Editing a nanobody against a Methylobacterium ribonuclease

The target is a ribonuclease from an unclassified Methylobacterium, possibly one domain of it: MALLGDGRQRVHPFVIGELALGSLRDRTTVLTPLERMPSTPIAEPDEVMHLITEQALHGLGIGYVDAHLLASAELMPGSRIWTRDRRLAAASERLGLSYHAPH

The starting nanobody, numbered sequentially along its chain, is: QVQLVETGGGLVQTGGSLRLSCKASGRTSSILYAGWFRQAPGKERDFVAKIVIANGYATYADSVKGRFTISRDNASNMVYLLMNNLKPEDTAVYYCAATDGYYGPLSDPSGYAYWGQGTQVTVSS

Here is the predicted structure of the unmutated complex.
Amino acid sequence: MALLGDGRQRVHPFVIGELALGSLRDRTTVLTPLERMPSTPIAEPDEVMHLITEQALHGLGIGYVDAHLLASAELMPGSRIWTRDRRLAAASERLGLSYHAPH
Amino acid sequence: QVQLVETGGGLVQTGGSLRLSCKASGRTSSILYAGWFRQAPGKERDFVAKIVIANGYATYADSVKGRFTISRDNASNMVYLLMNNLKPEDTAVYYCAATDGYYGPLSDPSGYAYWGQGTQVTVSS
Repeated sequence: MALLGDGRQRVHPFVIGELALGSLRDRTTVLTPLERMPSTPIAEPDEVMHLITEQALHGLGIGYVDAHLLASAELMPGSRIWTRDRRLAAASERLGLSYHAPH
Repeated sequence: QVQLVETGGGLVQTGGSLRLSCKASGRTSSILYAGWFRQAPGKERDFVAKIVIANGYATYADSVKGRFTISRDNASNMVYLLMNNLKPEDTAVYYCAATDGYYGPLSDPSGYAYWGQGTQVTVSS
């Protein structure tokens, strides 16, 4: 799960959708808190395509929802992405968008 | 919360150039997008251009691509529209718009929460 941090936690609506398609054991326990969180803005498709091209995000093993999360972070200056997904974390680091948890 | 004021309109000959300015004041740090719309007499307010404030990515209506350039200066809270190779059909009141959220499609007036009062651009033949 990837979260944007800019002084507040936000969830991307497409991330909620991806989780909802998964095999969740406790669907309500997972989804209800996420649906109550503030949302990120959603970048338009041409903005996402621009980011993919400009930052050469092809071939990194990230999905289109991951690219949307990166584009949303770009819309909100000072935001950072926290994720346990290795590939998204690497792409986030490359773009200077990684959240680094303090000890 | 956000106030927008356009300047720079006027009368110009066909083929000429003009630069419109839009000054934003108030809670400008919440603005995600800015744009320009125009309205000719008896017509609806039409999309001209929009810009992502954070990274400068710009999108244009087909009718102005290659002739108009939207830009912004975040330090001065300014948004600009450079209009080159002007044509009589560009004659309209030009409005600056901004949004701090998602209210609708950004190529449509419904996508924007804040509006200026407009500045007249007249292109003579």

All structures and binding effects described here are computed, not measured.

The first mutant combines N to G at position 55, in CDR2, with Y to F at position 102, in CDR3. Binding is predicted to be diminished. In the parent sequence, the binder's N55 only grazes the target's E74, and its Y102 only grazes I42. The mutant cannot be placed reliably on the target. Such light contacts do little to explain this, and neither edit can be blamed alone.

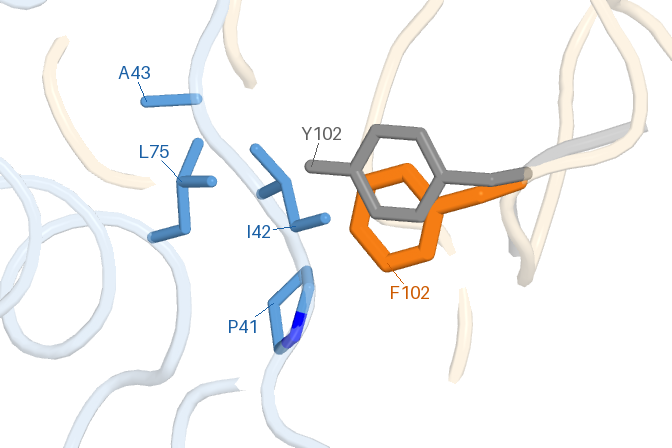
Y to F at position 102, overlaid on the parent pose near target P41, I42, A43 and L75, with the old side chain gray, the new one orange and target residues blue. Only one of the repeated predictions is pictured each time, with dashes for its possible hydrogen bonds; the text goes by what most predictions agree on, which may be fewer bonds.

Consider Y to L at position 57, in CDR2. Relative to the parent sequence, predicted affinity is lowered. The binder's Y57 hydrogen bonds to the target's D46 and lies against D46, E47 and H50, all in a helix. With leucine, no dependable binding mode emerges. It is hydrophobic but has neither the flat ring nor the hydroxyl, and either could be what is missed.

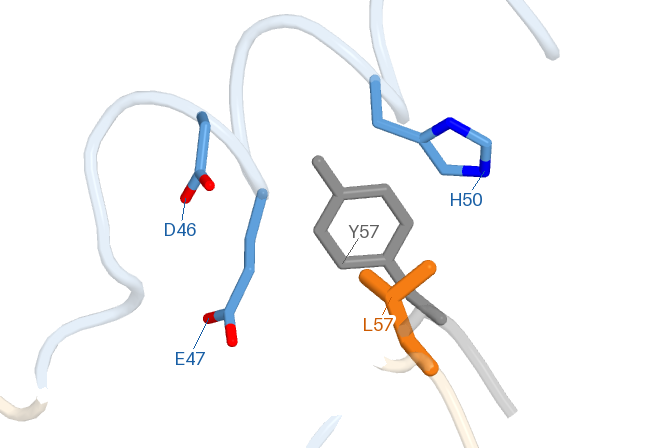
Y to L at position 57, with target D46, E47 and H50.

Following Y to F at position 33, in CDR1, the complex is expected to be less stable. The binder's Y33 hydrogen bonds to the target's E47 and rests against E47 and L75. Phenylalanine removes only the hydroxyl, yet the binder's placement becomes uncertain. I infer that the E47 carboxylate needs a polar partner here.

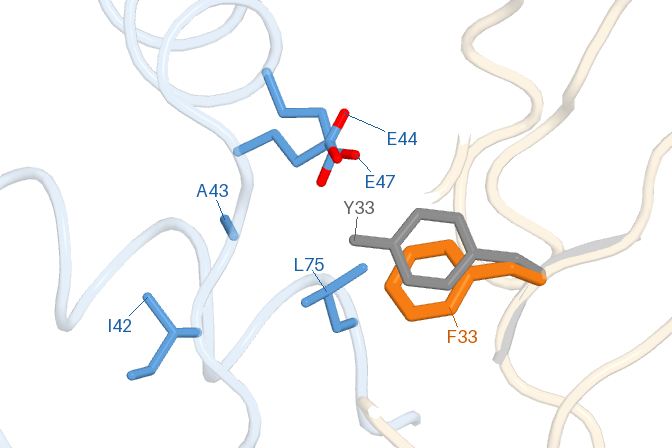
Y to F at position 33, overlaid on the parent pose near target E44, E47 and L75.

Versus the parent sequence, the mutant with Y to K at position 57 is predicted to bind worse. A positive charge might seem suited to the target's D46 and E47, but the tyrosine's hydrogen bond and packing give way to a complex that cannot be modelled with confidence. A thin, flexible chain apparently cannot replace the ring's broad surface.

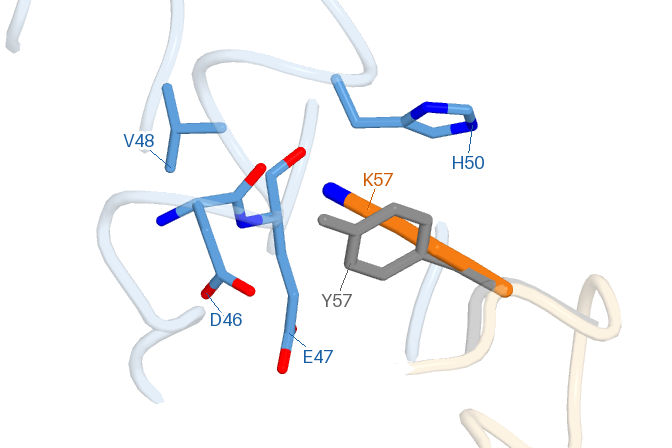
Y to K at position 57, overlaid on the parent pose near target D46, E47 and H50.

With Y to H at position 33 installed, the nanobody is predicted to be a far superior binder. Histidine keeps the hydrogen bond to the target's E47 and the packing against E47 and L75, so the differences lie elsewhere. The binder's K50, already paired with E44, adds salt bridges to D46 and E47, and the backbone of its L106 now hydrogen bonds to E44, although Y57 loses its bond to D46. The smaller polar ring probably lets the binder settle better against these acids. This mutant becomes the parent sequence.

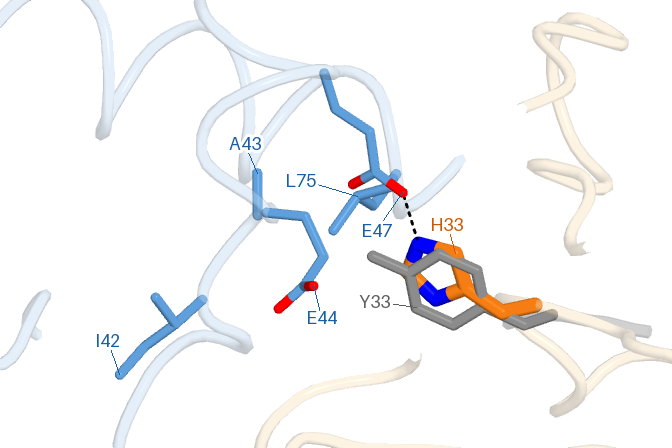
Y to H at position 33, with target I42, E44, E47 and L75.

Next comes V to I at position 52, in CDR2. Computed binding is enhanced. Both side chains sit against the target's E47 and L75. Isoleucine keeps valine's branched shape and adds a carbon, which plausibly fills the space beside L75 more snugly. The edit is carried forward.

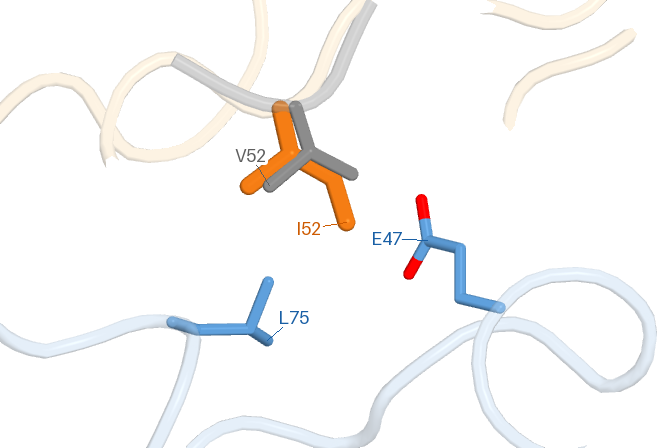
V to I at position 52, with target E47 and L75.

Consider A to L at position 113, in CDR3. Predicted affinity stays about level with that of the parent sequence. Neither residue makes a lasting contact with the target, so the extra hydrophobic surface has nothing there to cover. The alanine stays.

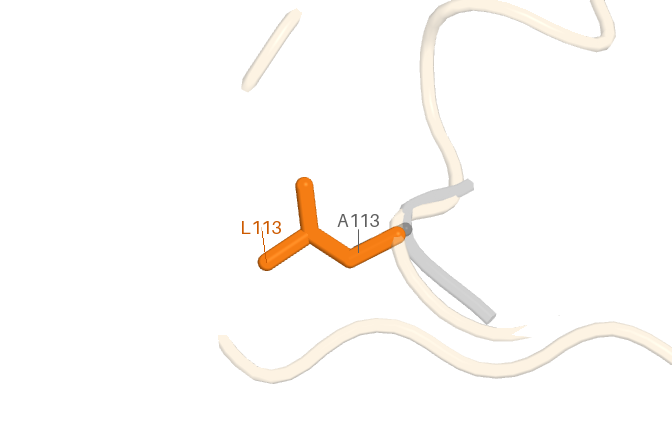
A to L at position 113, with no target residue near enough to draw.

Following P to R at position 105, in CDR3, the modelled complex is far less stable. Proline only brushes the target's E44, and arginine does the same, forming no salt bridge. The contacts do not explain so large a drop. Proline may be holding the loop in a shape that presents the neighboring L106 to E44.

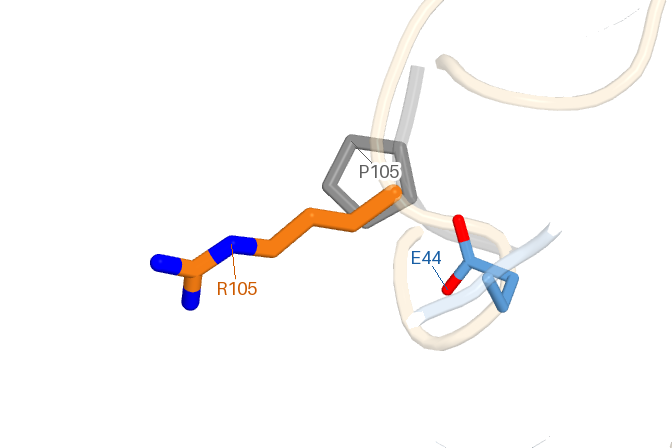
P to R at position 105, with target E44.

Versus the parent sequence, S to Y at position 107, also in CDR3, is expected to give weaker binding. Serine is at the very edge of contact with the target's E44. Tyrosine reaches D46 and hydrogen bonds to it, but the bond from the binder's L106 backbone to E44 disappears. The bulky ring may shift the loop, trading away a more useful interaction than it brings.

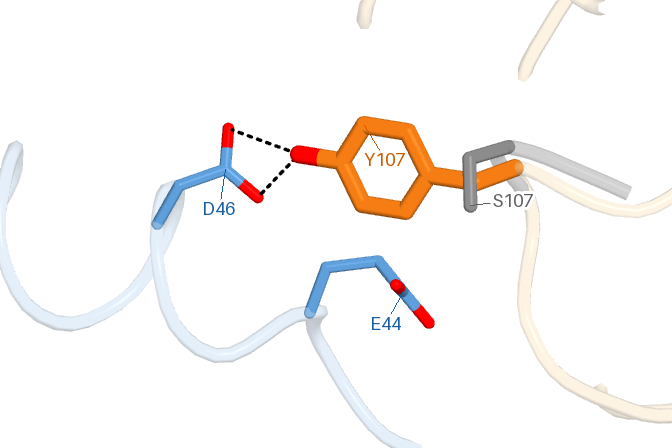
S to Y at position 107, with target E44 and D46.

With H to R at position 33 and T to K at position 59, in CDR2, the nanobody is predicted to be a superior binder. R33 turns the hydrogen bond with the target's E47 into a salt bridge, stays against L75 and also hydrogen bonds to the backbone of I42. K59 lies against D46, giving up the hydrogen bond threonine made there. Elsewhere in the binder, K50 now rests against E47, Y57 regains its bond to D46, and Y102 hydrogen bonds to E44. Added positive charge should suit this acidic patch, but the credit cannot be divided between the edits. Both enter the parent sequence.

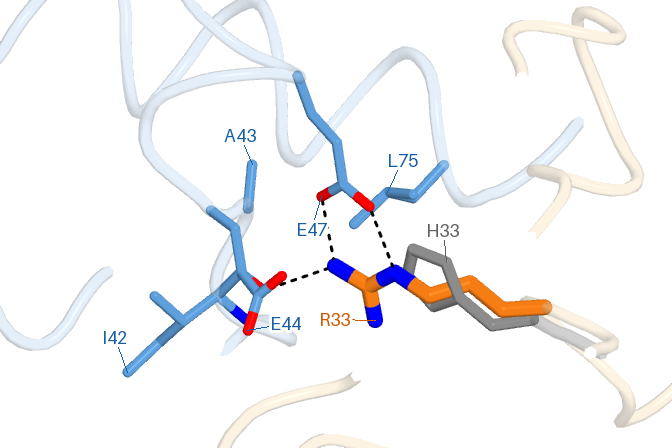
H to R at position 33, with target I42, E44, E47 and L75.

Here I to V at position 52 and K to T at position 59 are examined together. Predicted binding is diminished. V52 still meets the target's E47 and L75, T59 recovers its hydrogen bond to D46, and the binder's A54 comes against L75, but K50 loses its packing with E47. The result agrees with the earlier preference for isoleucine, so it does not establish what K59 contributes. The parent sequence keeps I52 and K59.

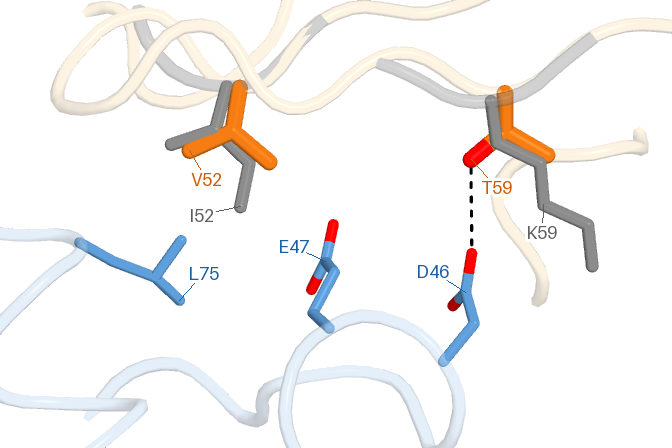
I to V at position 52 and K to T at position 59, with target D46, E47 and L75.

Consider L to Q at position 32, in CDR1, together with Y to V at position 102. Affinity is computed to be lower than for the parent sequence. Leucine covers the target's loop residues P41 and M76, whereas glutamine keeps only P41. Y102 lies along I42 and E44 and hydrogen bonds to E44, while the short valine merely skims P41 and I42. The binder's K50 also loses its packing with E47. Both edits give up contact, and either could account for the decline.

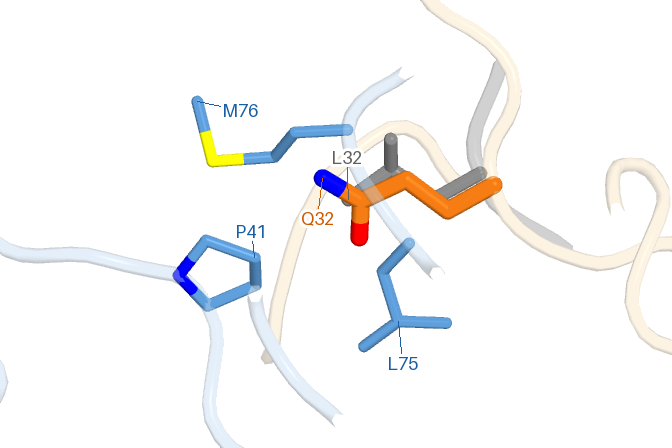
L to Q at position 32, with target P41, L75 and M76.

Following L to M at position 32, the complex is predicted to be about equally stable. Methionine keeps the target's P41 and exchanges M76 for L75. The binder's N55 gains a hydrogen bond to E74, while its A54 loses contact with P77. This looks like an even trade on a nonpolar patch that accepts either side chain. L32 is retained.

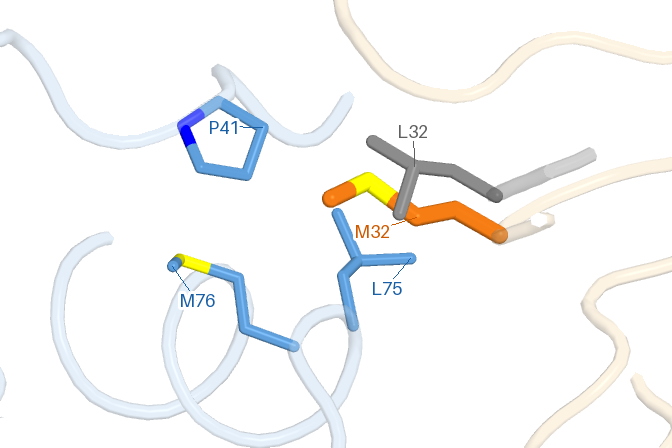
L to M at position 32, with target P41, L75 and M76.

Versus the parent sequence, the mutant with Y to T at position 57 is predicted to bind far worse. Tyrosine again spans the target's D46, E47 and H50 and hydrogen bonds to D46, and without it the binder finds no convincing position. Threonine has a hydroxyl, but on a much shorter side chain. Taken with leucine and lysine, this suggests that the reach and flat face of the ring matter.

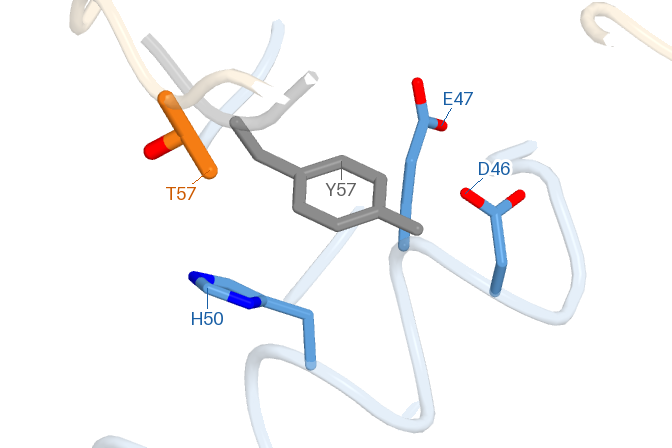
Y to T at position 57, with target D46, E47 and H50.

With L to S at position 106, in CDR3, the nanobody is expected to be an inferior binder. Serine preserves the backbone hydrogen bond to the target's E44 and adds one from its side chain, but lacks leucine's packing there. Packing is also lost between the binder's R33 and L75, its K50 and E47, and its K59 and D46. Leucine's bulk seems to help seat the wider interface.

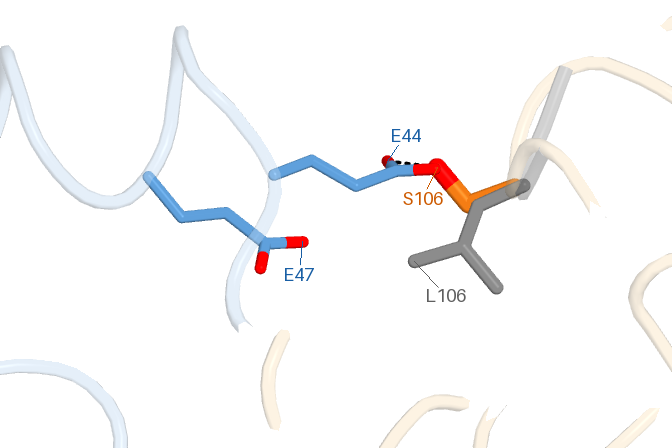
L to S at position 106, with target E44 and E47.

Here L to P at position 106 is examined. Modelled binding is greatly diminished. Proline still lies against the target's E44, but it has no backbone NH to donate, and that hydrogen bond is gone. The binder's K50 loses its salt bridge to E44, and Y102 no longer nestles against I42 and E44. The disruption appears to spread through the residues that surround this glutamate.

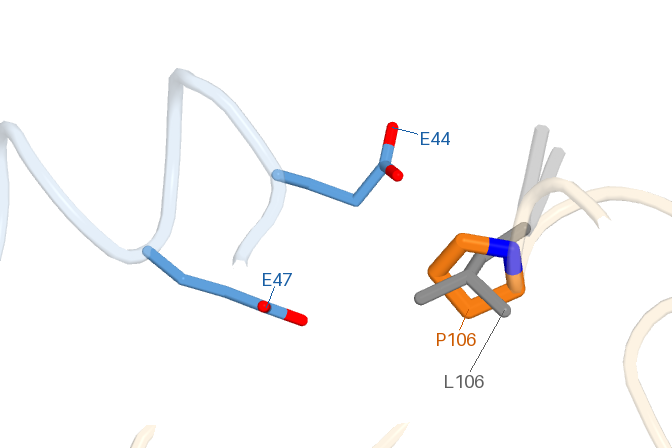
L to P at position 106, with target E44 and E47.

Consider L to N at position 106. Relative to the parent sequence, predicted affinity is sharply lowered. Asparagine is close to leucine in size and remains against the target's E44, yet the backbone hydrogen bond is lost even though the NH is available. Proline and asparagine both lose this bond and fare far worse, while serine keeps it with a milder penalty. I infer that the bond matters and that leucine best supports the fit around it.

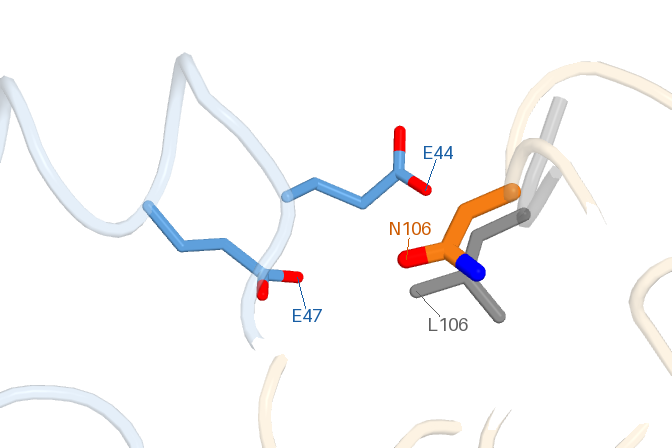
L to N at position 106, with target E44 and E47.

The best design carries Y to R at position 33, V to I at position 52 and T to K at position 59. It has a confidently modelled interface and is predicted to bind far better than the starting nanobody.

Its sequence is: QVQLVETGGGLVQTGGSLRLSCKASGRTSSILRAGWFRQAPGKERDFVAKIIIANGYAKYADSVKGRFTISRDNASNMVYLLMNNLKPEDTAVYYCAATDGYYGPLSDPSGYAYWGQGTQVTVSS

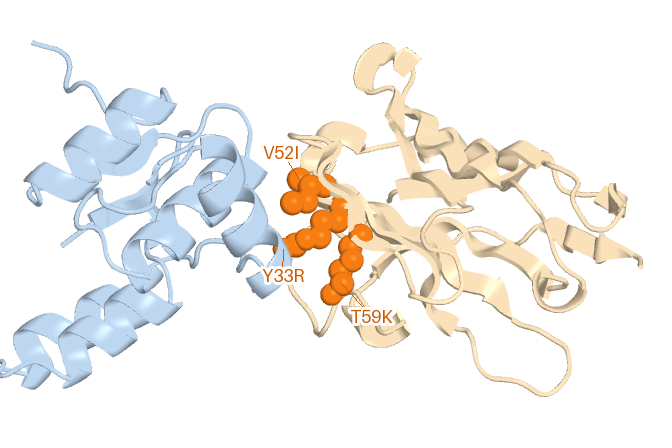
The whole final complex, with the target pale blue, the binder pale orange and the side chains that differ from the start as orange spheres.

The predictions favor a binder that meets the target's acidic E44, D46 and E47 with well-placed positive charges and hydrogen bond donors, and covers the nonpolar residues alongside. The binder's K50 pairs with these acids, although it was never varied. Position 33 needs a polar partner for E47: histidine does much better than tyrosine, and arginine, accompanied by lysine at 59, does better again. Position 57 favors tyrosine across D46, E47 and H50. Position 52 prefers isoleucine to valine against L75, and position 32 accepts leucine or methionine near P41. In CDR3, the models favor leucine at 106 with its backbone bonded to E44, flanked by P105 and S107. Y102 also holds E44, though it was never changed alone.

They argue against a purely nonpolar ring at 33, against leucine, lysine or threonine at 57, and against CDR3 edits that disturb the backbone bond to E44. A new charge or hydrogen bond is not enough when it costs existing packing or loop shape, and added bulk away from the target, as at 113, brings no predicted gain.